# Editing an antibody Fv against the bacterial RNAP delta factor

Target, RNAP delta factor (possibly a single domain): MKYLLFINFNSGLMHNRGYKTLRDVIESIKQLIDDEGLNVKKEKLLNICELKKHLNSQDDYFGQLSNGTWFHIQPQDVFKVIK

Starting Fv, numbered sequentially along each chain: VH: EVQLVESGGGLVQPGGSLRLSCAASGFTLSTVIIHWVRQSPGKGLEWVARISPYSDRERYADSVKGRFTISADTSKNTAYLQMNSLRAEDTAIYYCSRQEIPPGIYLDYWGQGTLVTVSS VL: DIQMTQSPILLSASVGDRVTITCRASQDAFYYLAWYQQRTNGSPRLLIYSVDDLESGVPSRFSGSRSGTDFTLTISSLQPEDIADYYCQQDYLLPITFGAGTKVEIK

Co-folded model of the target and the binder:
Amino acid sequence: MKYLLFINFNSGLMHNRGYKTLRDVIESIKQLIDDEGLNVKKEKLLNICELKKHLNSQDDYFGQLSNGTWFHIQPQDVFKVIK
Amino acid sequence: EVQLVESGGGLVQPGGSLRLSCAASGFTLSTVIIHWVRQSPGKGLEWVARISPYSDRERYADSVKGRFTISADTSKNTAYLQMNSLRAEDTAIYYCSRQEIPPGIYLDYWGQGTLVTVSS
Amino acid sequence: DIQMTQSPILLSASVGDRVTITCRASQDAFYYLAWYQQRTNGSPRLLIYSVDDLESGVPSRFSGSRSGTDFTLTISSLQPEDIADYYCQQDYLLPITFGAGTKVEIK
């Protein structure tokens, strides 16, 4: 797995998942948005190329959904785990 | 009740060193990203460094890389900025600030700042 | 590095006026832009994050918008307590960069 996706729900529930590609991470986030019926400004999400550039500069990526659910994308070469 | 309090600023000669402290209260340092940002008289705001509990590496502005070191002591809930080989252009008010999760990488709390003056 | 060009440098207006401050990014920062207020002898205070999201406790007369690489802070009805310096900040790419600031004053 090259990427960890951490999801923190507005309820306080947390879980994480490993992914092989950044495309799979983005697709999982979009599926979460659809599955939870979220009213989200999808235009604020980065596409794959934009996200790669951000990750190369910032090491990781934090994004917020409108319902207070947020996510954290961490490339595997970043060794700390969100506690 | 969230507070960040900077200390350790002062007057120092070029080539000298100072260590700044950023004491946090009302939250735990291990849950946030801490930044140092400086403000020069008449210039504006300039990002200096950050330390993250989510990354193995600290990040620095090019102008301070190799001279400044950011660190944290979670047992004291305090972050530090060790500044070595100081130059006149490092003269500024130094703020520590918090990036709370979730970002947008935005700095929601700032300390009151500590003045560093580098002059012969 | 992403350069943030902020205008105007000085904005003088009357109480009740609608005022607009602009920042232009030298390359796309998408929605990774925040606005800060700094009163005389104070520290920066977050007003708006993610272009248009209002920080808790910030009056609703403040709003933000984006058109490409142009970002705008609007105060719909200027109040005496809004006298301050205002800064934009991008955080899409390190180094984090700020605009040079806009001083807002009441004439």
């Amino acid at each position: 797995m090259k990427y960890l996706l951490f999801i923190n729900f507005n309820s306080g529930l947390m879980h994480n998942r490993g992914y092989k590609t950044l495309r799979d991470v983005i697709e999982s986030i979009k599926q979460l948005i659809d599955d939870e019926g979220l009213n989200v400004k999808k235009e604020k999400l980065l596409n794959i190329c934009e996200l790669k550039k951000h990750l190369n500069s910032q090491d990781d990526y934090f994004g917020q959904l409108s319902n207070g659910t947020w996510f954290h994308i961490q490339p595997q070469d970043v060794f700390k785990v969100i506690k | 009740e969230v507070q960040l309090v900077e200390s350790g600023g002062g007057l120092v000669q070029p080539g000298g060193s100072l260590r700044l402290s950023c004491a946090a209260s009302g939250f735990t340092l291990s849950t946030v990203i801490i930044h140092w940002v400086r403000q020069s008289p008449g210039k504006g705001l300039e990002w200096v460094a950050r330390i993250s509990p989510y990354s193995d590496r600290e990040r620095y502005a090019d102008s301070v890389k190799g001279r400044f070191t950011i660190s944290a002591d979670t047992s004291k809930n305090t972050a530090y900025l060790q500044m070595n080989s100081l130059r006149a252009e490092d003269t500024a008010i130094y703020y520590c600030s918090r990036q709370e999760i979730p970002p947008g990488i935005y700095l929601d709390y700032w300390g009151q700042g500590t003045l560093v003056t580098v002059s012969s | 590095d992403i350069q943030m060009t902020q205008s105007p440098i000085l904005l003088s207006a009357s109480v009740g006026d609608r005022v607009t401050i602009t920042c232009r990014a030298s390359q796309d920062a998408f929605y990774y832009l925040a606005w800060y207020q700094q009163r005389t002898n104070g520290s920066p205070r977050l007003l708006i994050y993610s272009v248009d999201d209002l920080e808790s406790g910030v009056p609703s007369r403040f709003s933000g918008s984006r058109s490409g690489t142009d970002f705008t802070l609007t105060i719909s009805s200027l109040q005496p307590e809004d006298i301050a310096d205002y800064y934009c900040q991008q955080d899409y790419l390190l180094p984090i960069t700020f605009g040079a600031g806009t001083k807002v004053e009441i004439k």

All structures and binding outcomes here are computer predictions rather than measurements.

## Heavy-chain p.Tyr54Trp

Tyr54 in CDR-H2 rests against target Phe62, His72 and Ile82, and its backbone hydrogen-bonds to target Gln74. Would you expect tryptophan here to loosen the binder's hold?

No, the predicted hold is about the same. Tryptophan keeps the packing and adds target Phe79, but the Gln74 bond disappears, so gains and losses may cancel. The starting Fv remains the parent sequence.

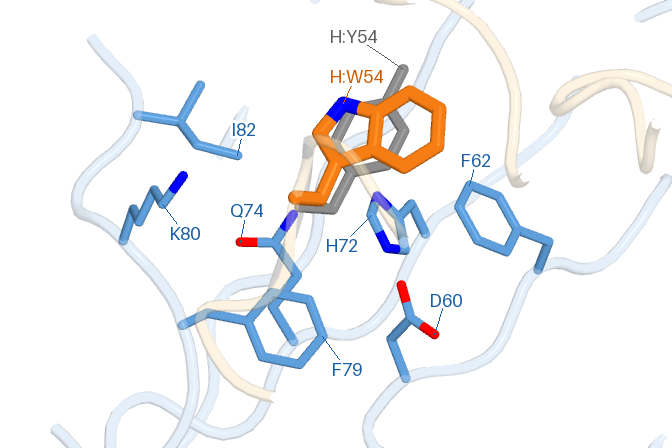
Heavy-chain p.Tyr54Trp near target Phe62, His72 and Phe79, with the old side chain gray, the new one orange and target residues blue. The close-ups each come from a single predicted structure, whose polar contacts are dashed; a bond that most other predictions lack is treated as absent in the text.

## Light-chain p.Tyr92Gly

Tyr92 in CDR-L3 lies against Lys53 and His54 of a target helix, with hydrogen bonds to Glu50 and His54 there. What would you expect from glycine?

Expect weaker binding in the model, and the edit is dropped. No reliable pose emerges, so new contacts cannot be read. Losing the ring probably removes packing and makes the loop more flexible.

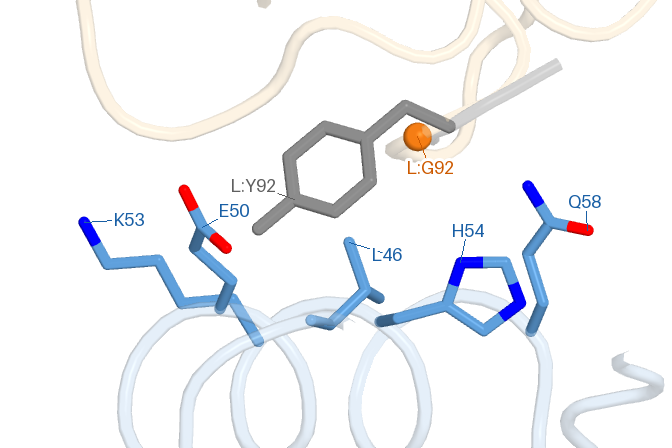
Light-chain p.Tyr92Gly with target Glu50, Lys53 and His54.

## Light-chain p.Phe30Ala

Phe30 in CDR-L1 contacts target Leu46 and Glu50. Is predicted binding increased, decreased or unchanged with alanine?

Increased, and this design becomes the parent sequence. Alanine only grazes those residues, while light-chain Tyr32 gains packing on target His54 and light-chain Ser50 on target Lys44. Removing the ring may let its neighbours settle better, even though light-chain Asp28 now approaches the similarly charged target Glu50.

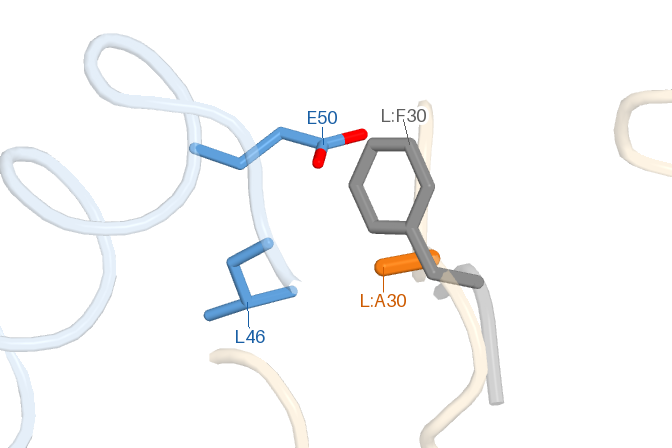
Light-chain p.Phe30Ala beside target Leu46 and Glu50.

## Heavy-chain p.Arg57Lys

Arg57 in CDR-H2 forms a salt bridge with target Asp59. True or false: the lysine design is predicted to bind less tightly than the parent sequence?

False; computed binding is roughly equal. Lysine keeps the salt bridge, suggesting that either positive side chain serves. Arginine stays.

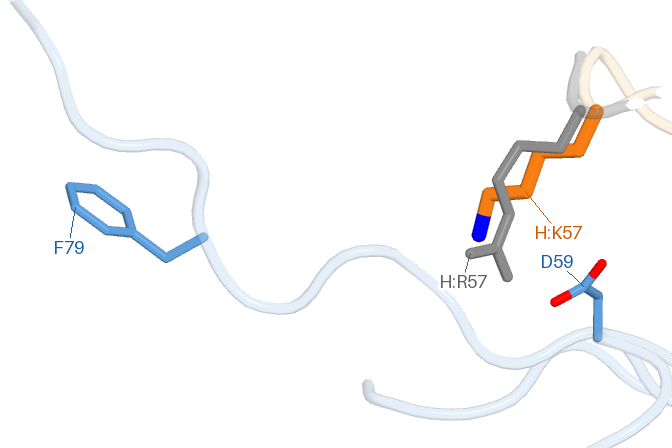
Heavy-chain p.Arg57Lys with target Asp59 and Phe79.

## Heavy-chain p.Pro103Ser

Pro103 in CDR-H3 just brushes target Phe62 and Gln64. Would you expect serine to loosen the hold?

No, the modelled hold is essentially unchanged, and proline stays. Serine makes no lasting target contact, but there is little to lose here, and another small residue apparently fits the loop.

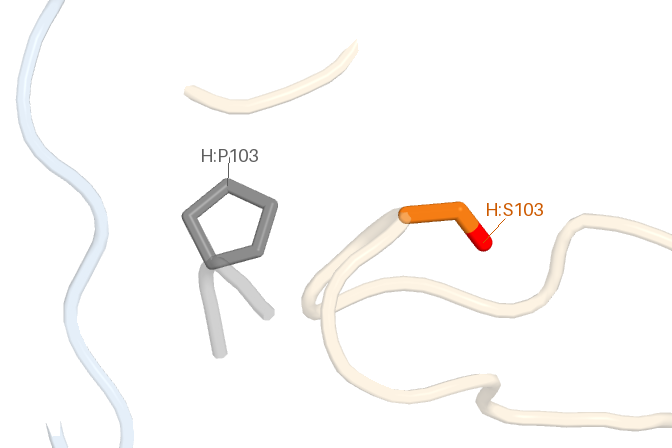
Heavy-chain p.Pro103Ser, with the old binder overlaid on the new pose and no target residue close enough to draw.

## Light-chain p.Tyr92Ser

Tyr92 now packs against target Glu50 and His54 and hydrogen-bonds to both, as well as to target Gln58. What would you expect from serine?

Expect far weaker predicted binding; the edit is discarded. As with glycine, the model finds no dependable pose. A hydroxyl on a short side chain seems unable to replace a ring lying along the helix.

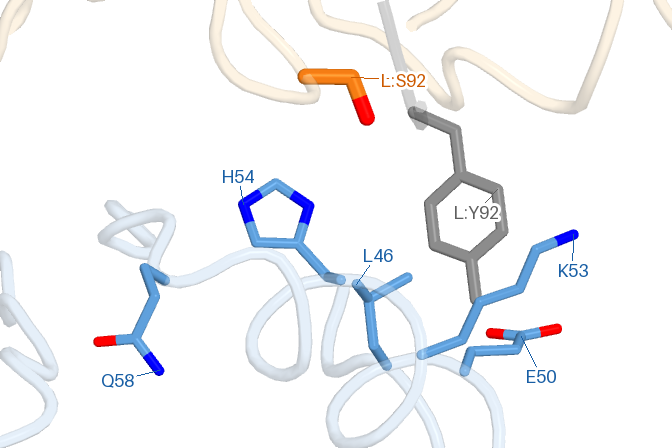
Light-chain p.Tyr92Ser with target Glu50, His54 and Gln58.

## Heavy-chain p.Ile101Asp

Ile101 in CDR-H3 sits on Phe62 and Trp70 in the target's strands. Does aspartate leave computed binding increased, decreased or unchanged?

Decreased, so isoleucine stays. Aspartate has no steady contact with the target. A carboxylate probably prefers water to this aromatic patch, which suits a hydrophobic partner.

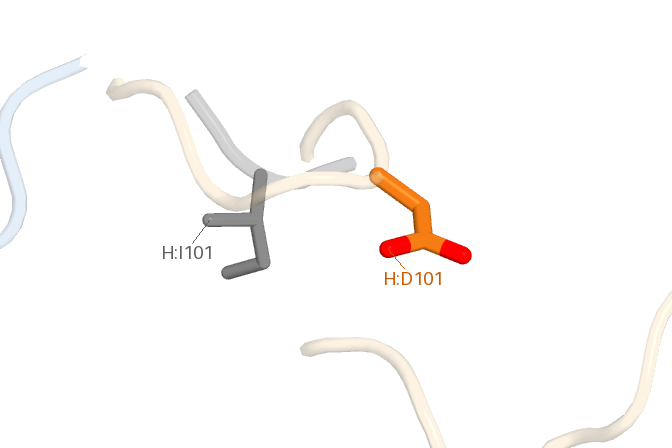
Heavy-chain p.Ile101Asp, with the old binder overlaid on the new pose and no target residue near enough to show.

## Heavy-chain p.Pro103Leu

Pro103 lies at the fringe of target Phe62 and Gln64. True or false: the leucine design is predicted to bind less tightly than the parent sequence?

True, much less tightly, and it is set aside. Leucine finds no stable contact, and light-chain Tyr32 loses its hydrogen bond to target Tyr61. That bond also vanishes with serine, so the contacts explain little. Leucine's bulk may disturb the loop.

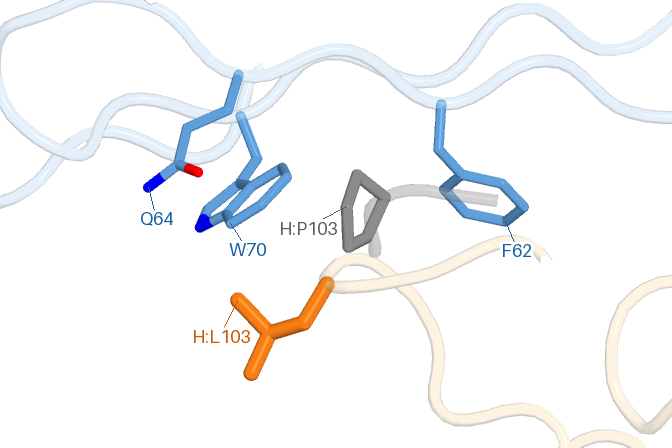
Heavy-chain p.Pro103Leu near target Phe62, Gln64 and Trp70.

## Light-chain p.Leu93Ile

Leu93 in CDR-L3 packs against Lys53 and Ser57 on the target helix. Would you expect its isomer to loosen the hold?

Yes, the predicted hold loosens greatly, and leucine stays. Isoleucine keeps Ser57 but loses Lys53, while heavy-chain Tyr54 loses its packing on target His72. Branching nearer the backbone may fit poorly and shift the wider interface.

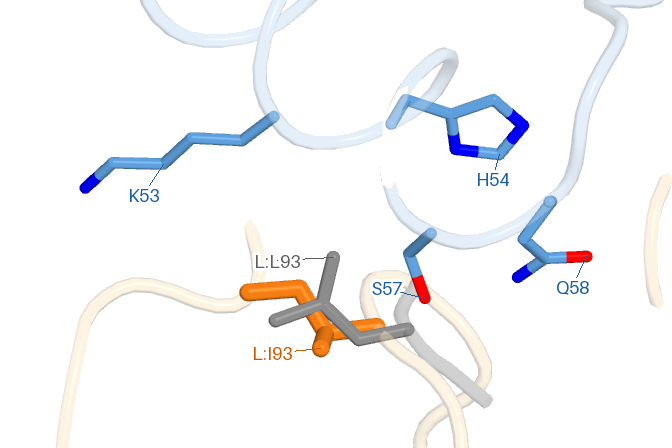
Light-chain p.Leu93Ile beside target Lys53 and Ser57.

## Heavy-chain p.Ile105Tyr

Ile105 in CDR-H3 has no consistent contact with the target. What would you expect from tyrosine?

Expect stronger binding in the model; the edit joins light-chain p.Phe30Ala in the parent sequence. Tyrosine packs against target His54, Tyr61 and Phe62 and hydrogen-bonds to the Phe62 backbone. Its longer aromatic side chain appears to reach a surface that isoleucine cannot.

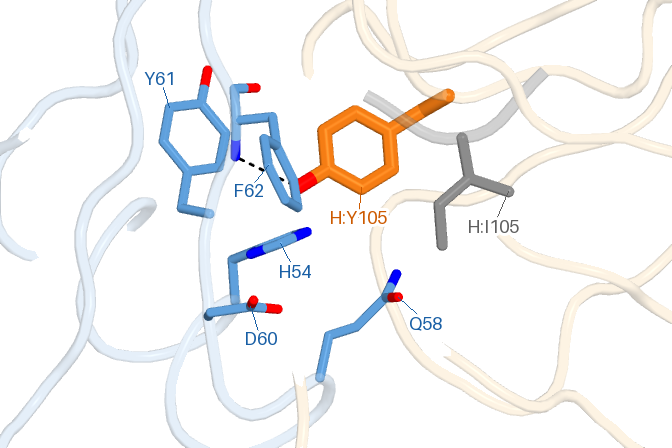
Heavy-chain p.Ile105Tyr with target His54, Tyr61 and Phe62.

## Heavy-chain p.Tyr105Met

The new Tyr105 touches three target rings and bonds to the target backbone. Classify methionine's predicted effect on binding as increased, decreased or unchanged.

Decreased, so tyrosine is retained. Methionine only skims target His54 and Phe62, without the hydrogen bond. A long hydrophobic chain seems insufficient, though this design cannot separate the value of the ring from that of its hydroxyl.

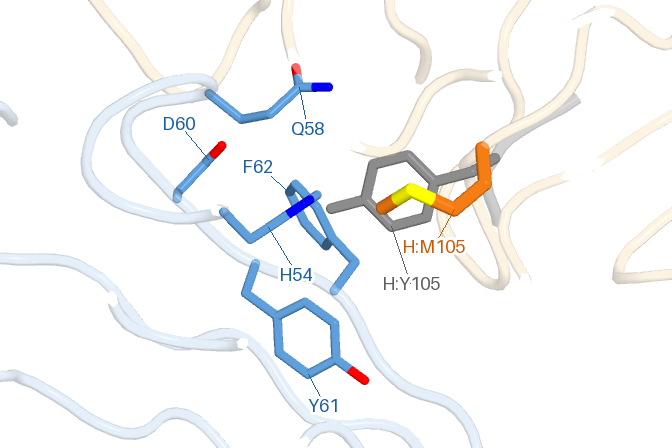
Heavy-chain p.Tyr105Met with target His54, Tyr61 and Phe62.

## Light-chain p.Leu93Ser

Leu93 still rests on target Lys53 and Ser57. True or false: the serine design is predicted to bind less tightly than the parent sequence?

True, by a wide margin, and it is dropped. Serine scarcely reaches target Ser57 and Gln58, and neighbouring light-chain Tyr92 loses its backbone bond to Gln58. Together with isoleucine, this suggests that both leucine's reach and its shape matter.

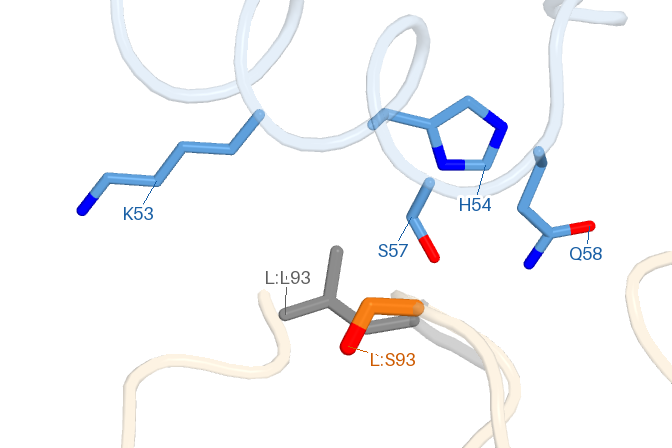
Light-chain p.Leu93Ser near target Lys53, Ser57 and Gln58.

## Heavy-chain p.Pro103Leu alongside Tyr105

With heavy-chain Tyr105 in place, Pro103 lightly touches only target Gln64. Would you expect leucine to loosen the hold in this setting?

Yes, the computed hold loosens, and proline stays. Leucine makes the same faint contact, so the contacts offer no explanation. Poor accommodation of a larger residue within the loop remains plausible.

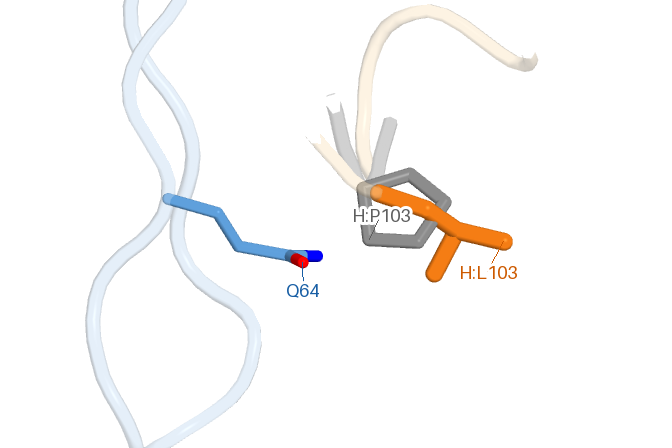
Heavy-chain p.Pro103Leu beside target Gln64.

## Light-chain p.Tyr32Leu

Tyr32 in CDR-L1 packs against target Leu46 and Tyr61 and hydrogen-bonds to the latter. What would you expect from leucine?

Expect stronger predicted binding, and the edit enters the parent sequence. Leucine itself only brushes target His54. However, light-chain Tyr31 now packs on target Leu45 and Leu46 and takes over the bond to Tyr61. The smaller residue probably makes room for a better-placed neighbour.

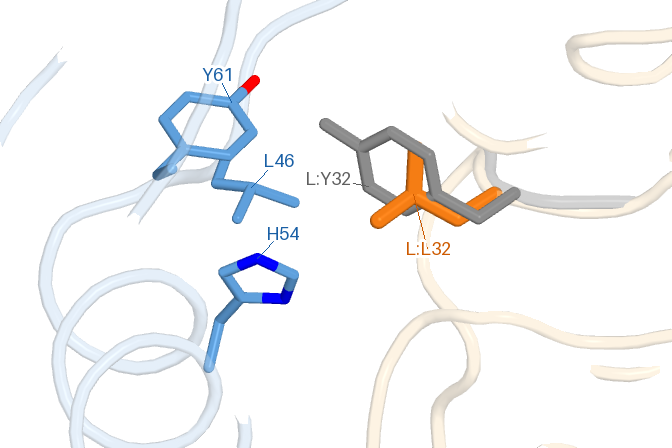
Light-chain p.Tyr32Leu with target Leu46, His54 and Tyr61.

## Light-chain p.Tyr92Phe

Tyr92 now contacts target Leu46, Glu50 and His54. Its hydroxyl bonds to the Glu50 backbone, and its own backbone to target His54 and Gln58. Is modelled binding increased, decreased or unchanged with phenylalanine?

Essentially unchanged, and tyrosine stays. Phenylalanine preserves the packing and the His54 bond but loses the other two bonds. Set against glycine and serine, this suggests that the ring matters more than the hydroxyl.

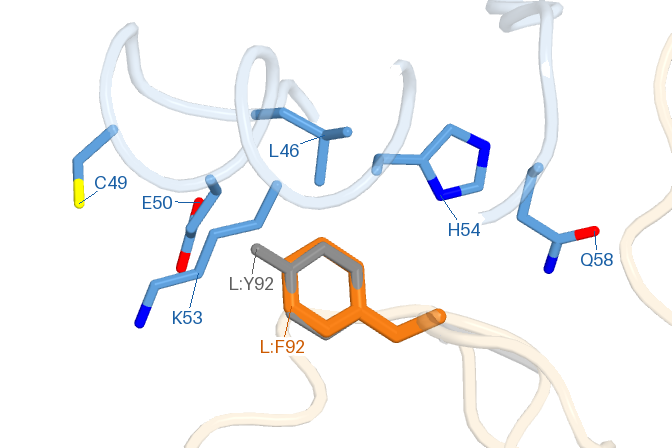
Light-chain p.Tyr92Phe with target Leu46, Glu50 and His54.

## Light-chain p.Asp28Gly

Asp28 in CDR-L1 touches target Glu50, placing two negative charges close together. True or false: the glycine design is predicted to bind less tightly than the parent sequence?

False; predicted binding is about equal, and aspartate remains. Glycine makes no persistent contact. The repulsion may be mild, or removing it may be offset by lost packing.

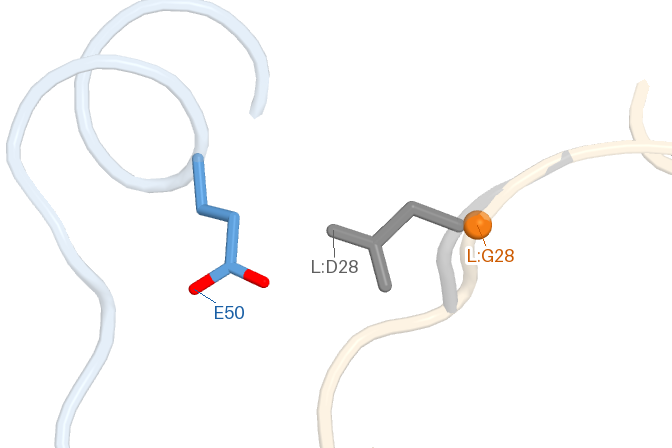
Light-chain p.Asp28Gly beside target Glu50.

## What the target wants from a binder

The best design carries light-chain p.Phe30Ala and p.Tyr32Leu with heavy-chain p.Ile105Tyr. It has a confidently modelled interface and is predicted to bind far better than the starting Fv.

Final sequence: VH: EVQLVESGGGLVQPGGSLRLSCAASGFTLSTVIIHWVRQSPGKGLEWVARISPYSDRERYADSVKGRFTISADTSKNTAYLQMNSLRAEDTAIYYCSRQEIPPGYYLDYWGQGTLVTVSS VL: DIQMTQSPILLSASVGDRVTITCRASQDAAYLLAWYQQRTNGSPRLLIYSVDDLESGVPSRFSGSRSGTDFTLTISSLQPEDIADYYCQQDYLLPITFGAGTKVEIK

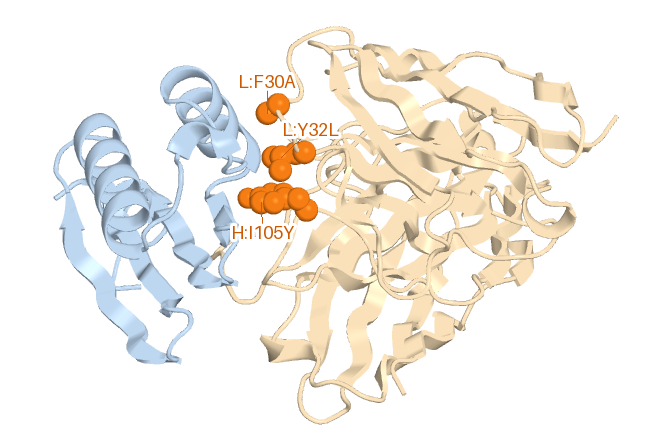
The final complex, with the target pale blue, the binder pale orange and side chains that differ from the start as orange spheres.

Along the target's helix, the predictions favor an aromatic ring at light-chain 92 and leucine at light-chain 93. Around target Tyr61, Phe62 and Trp70, they favor tyrosine at heavy-chain 105 and hydrophobic isoleucine at heavy-chain 101, while heavy-chain 54 accepts tyrosine or tryptophan. Smaller residues are preferred at light-chain 30 and 32, where light-chain Tyr31 ends up making the main contacts.

Complementary charges complete the modelled interface. Heavy-chain Arg50, Arg57 and Arg59 pair with target Asp59, and light-chain Asp52 and Asp53 with target Lys44. Of these, only heavy-chain 57 is varied, and it tolerates lysine.

The predictions argue against removing the ring at light-chain 92, shortening or rebranching light-chain Leu93, and placing aspartate at heavy-chain 101, leucine at heavy-chain 103 or methionine at heavy-chain 105.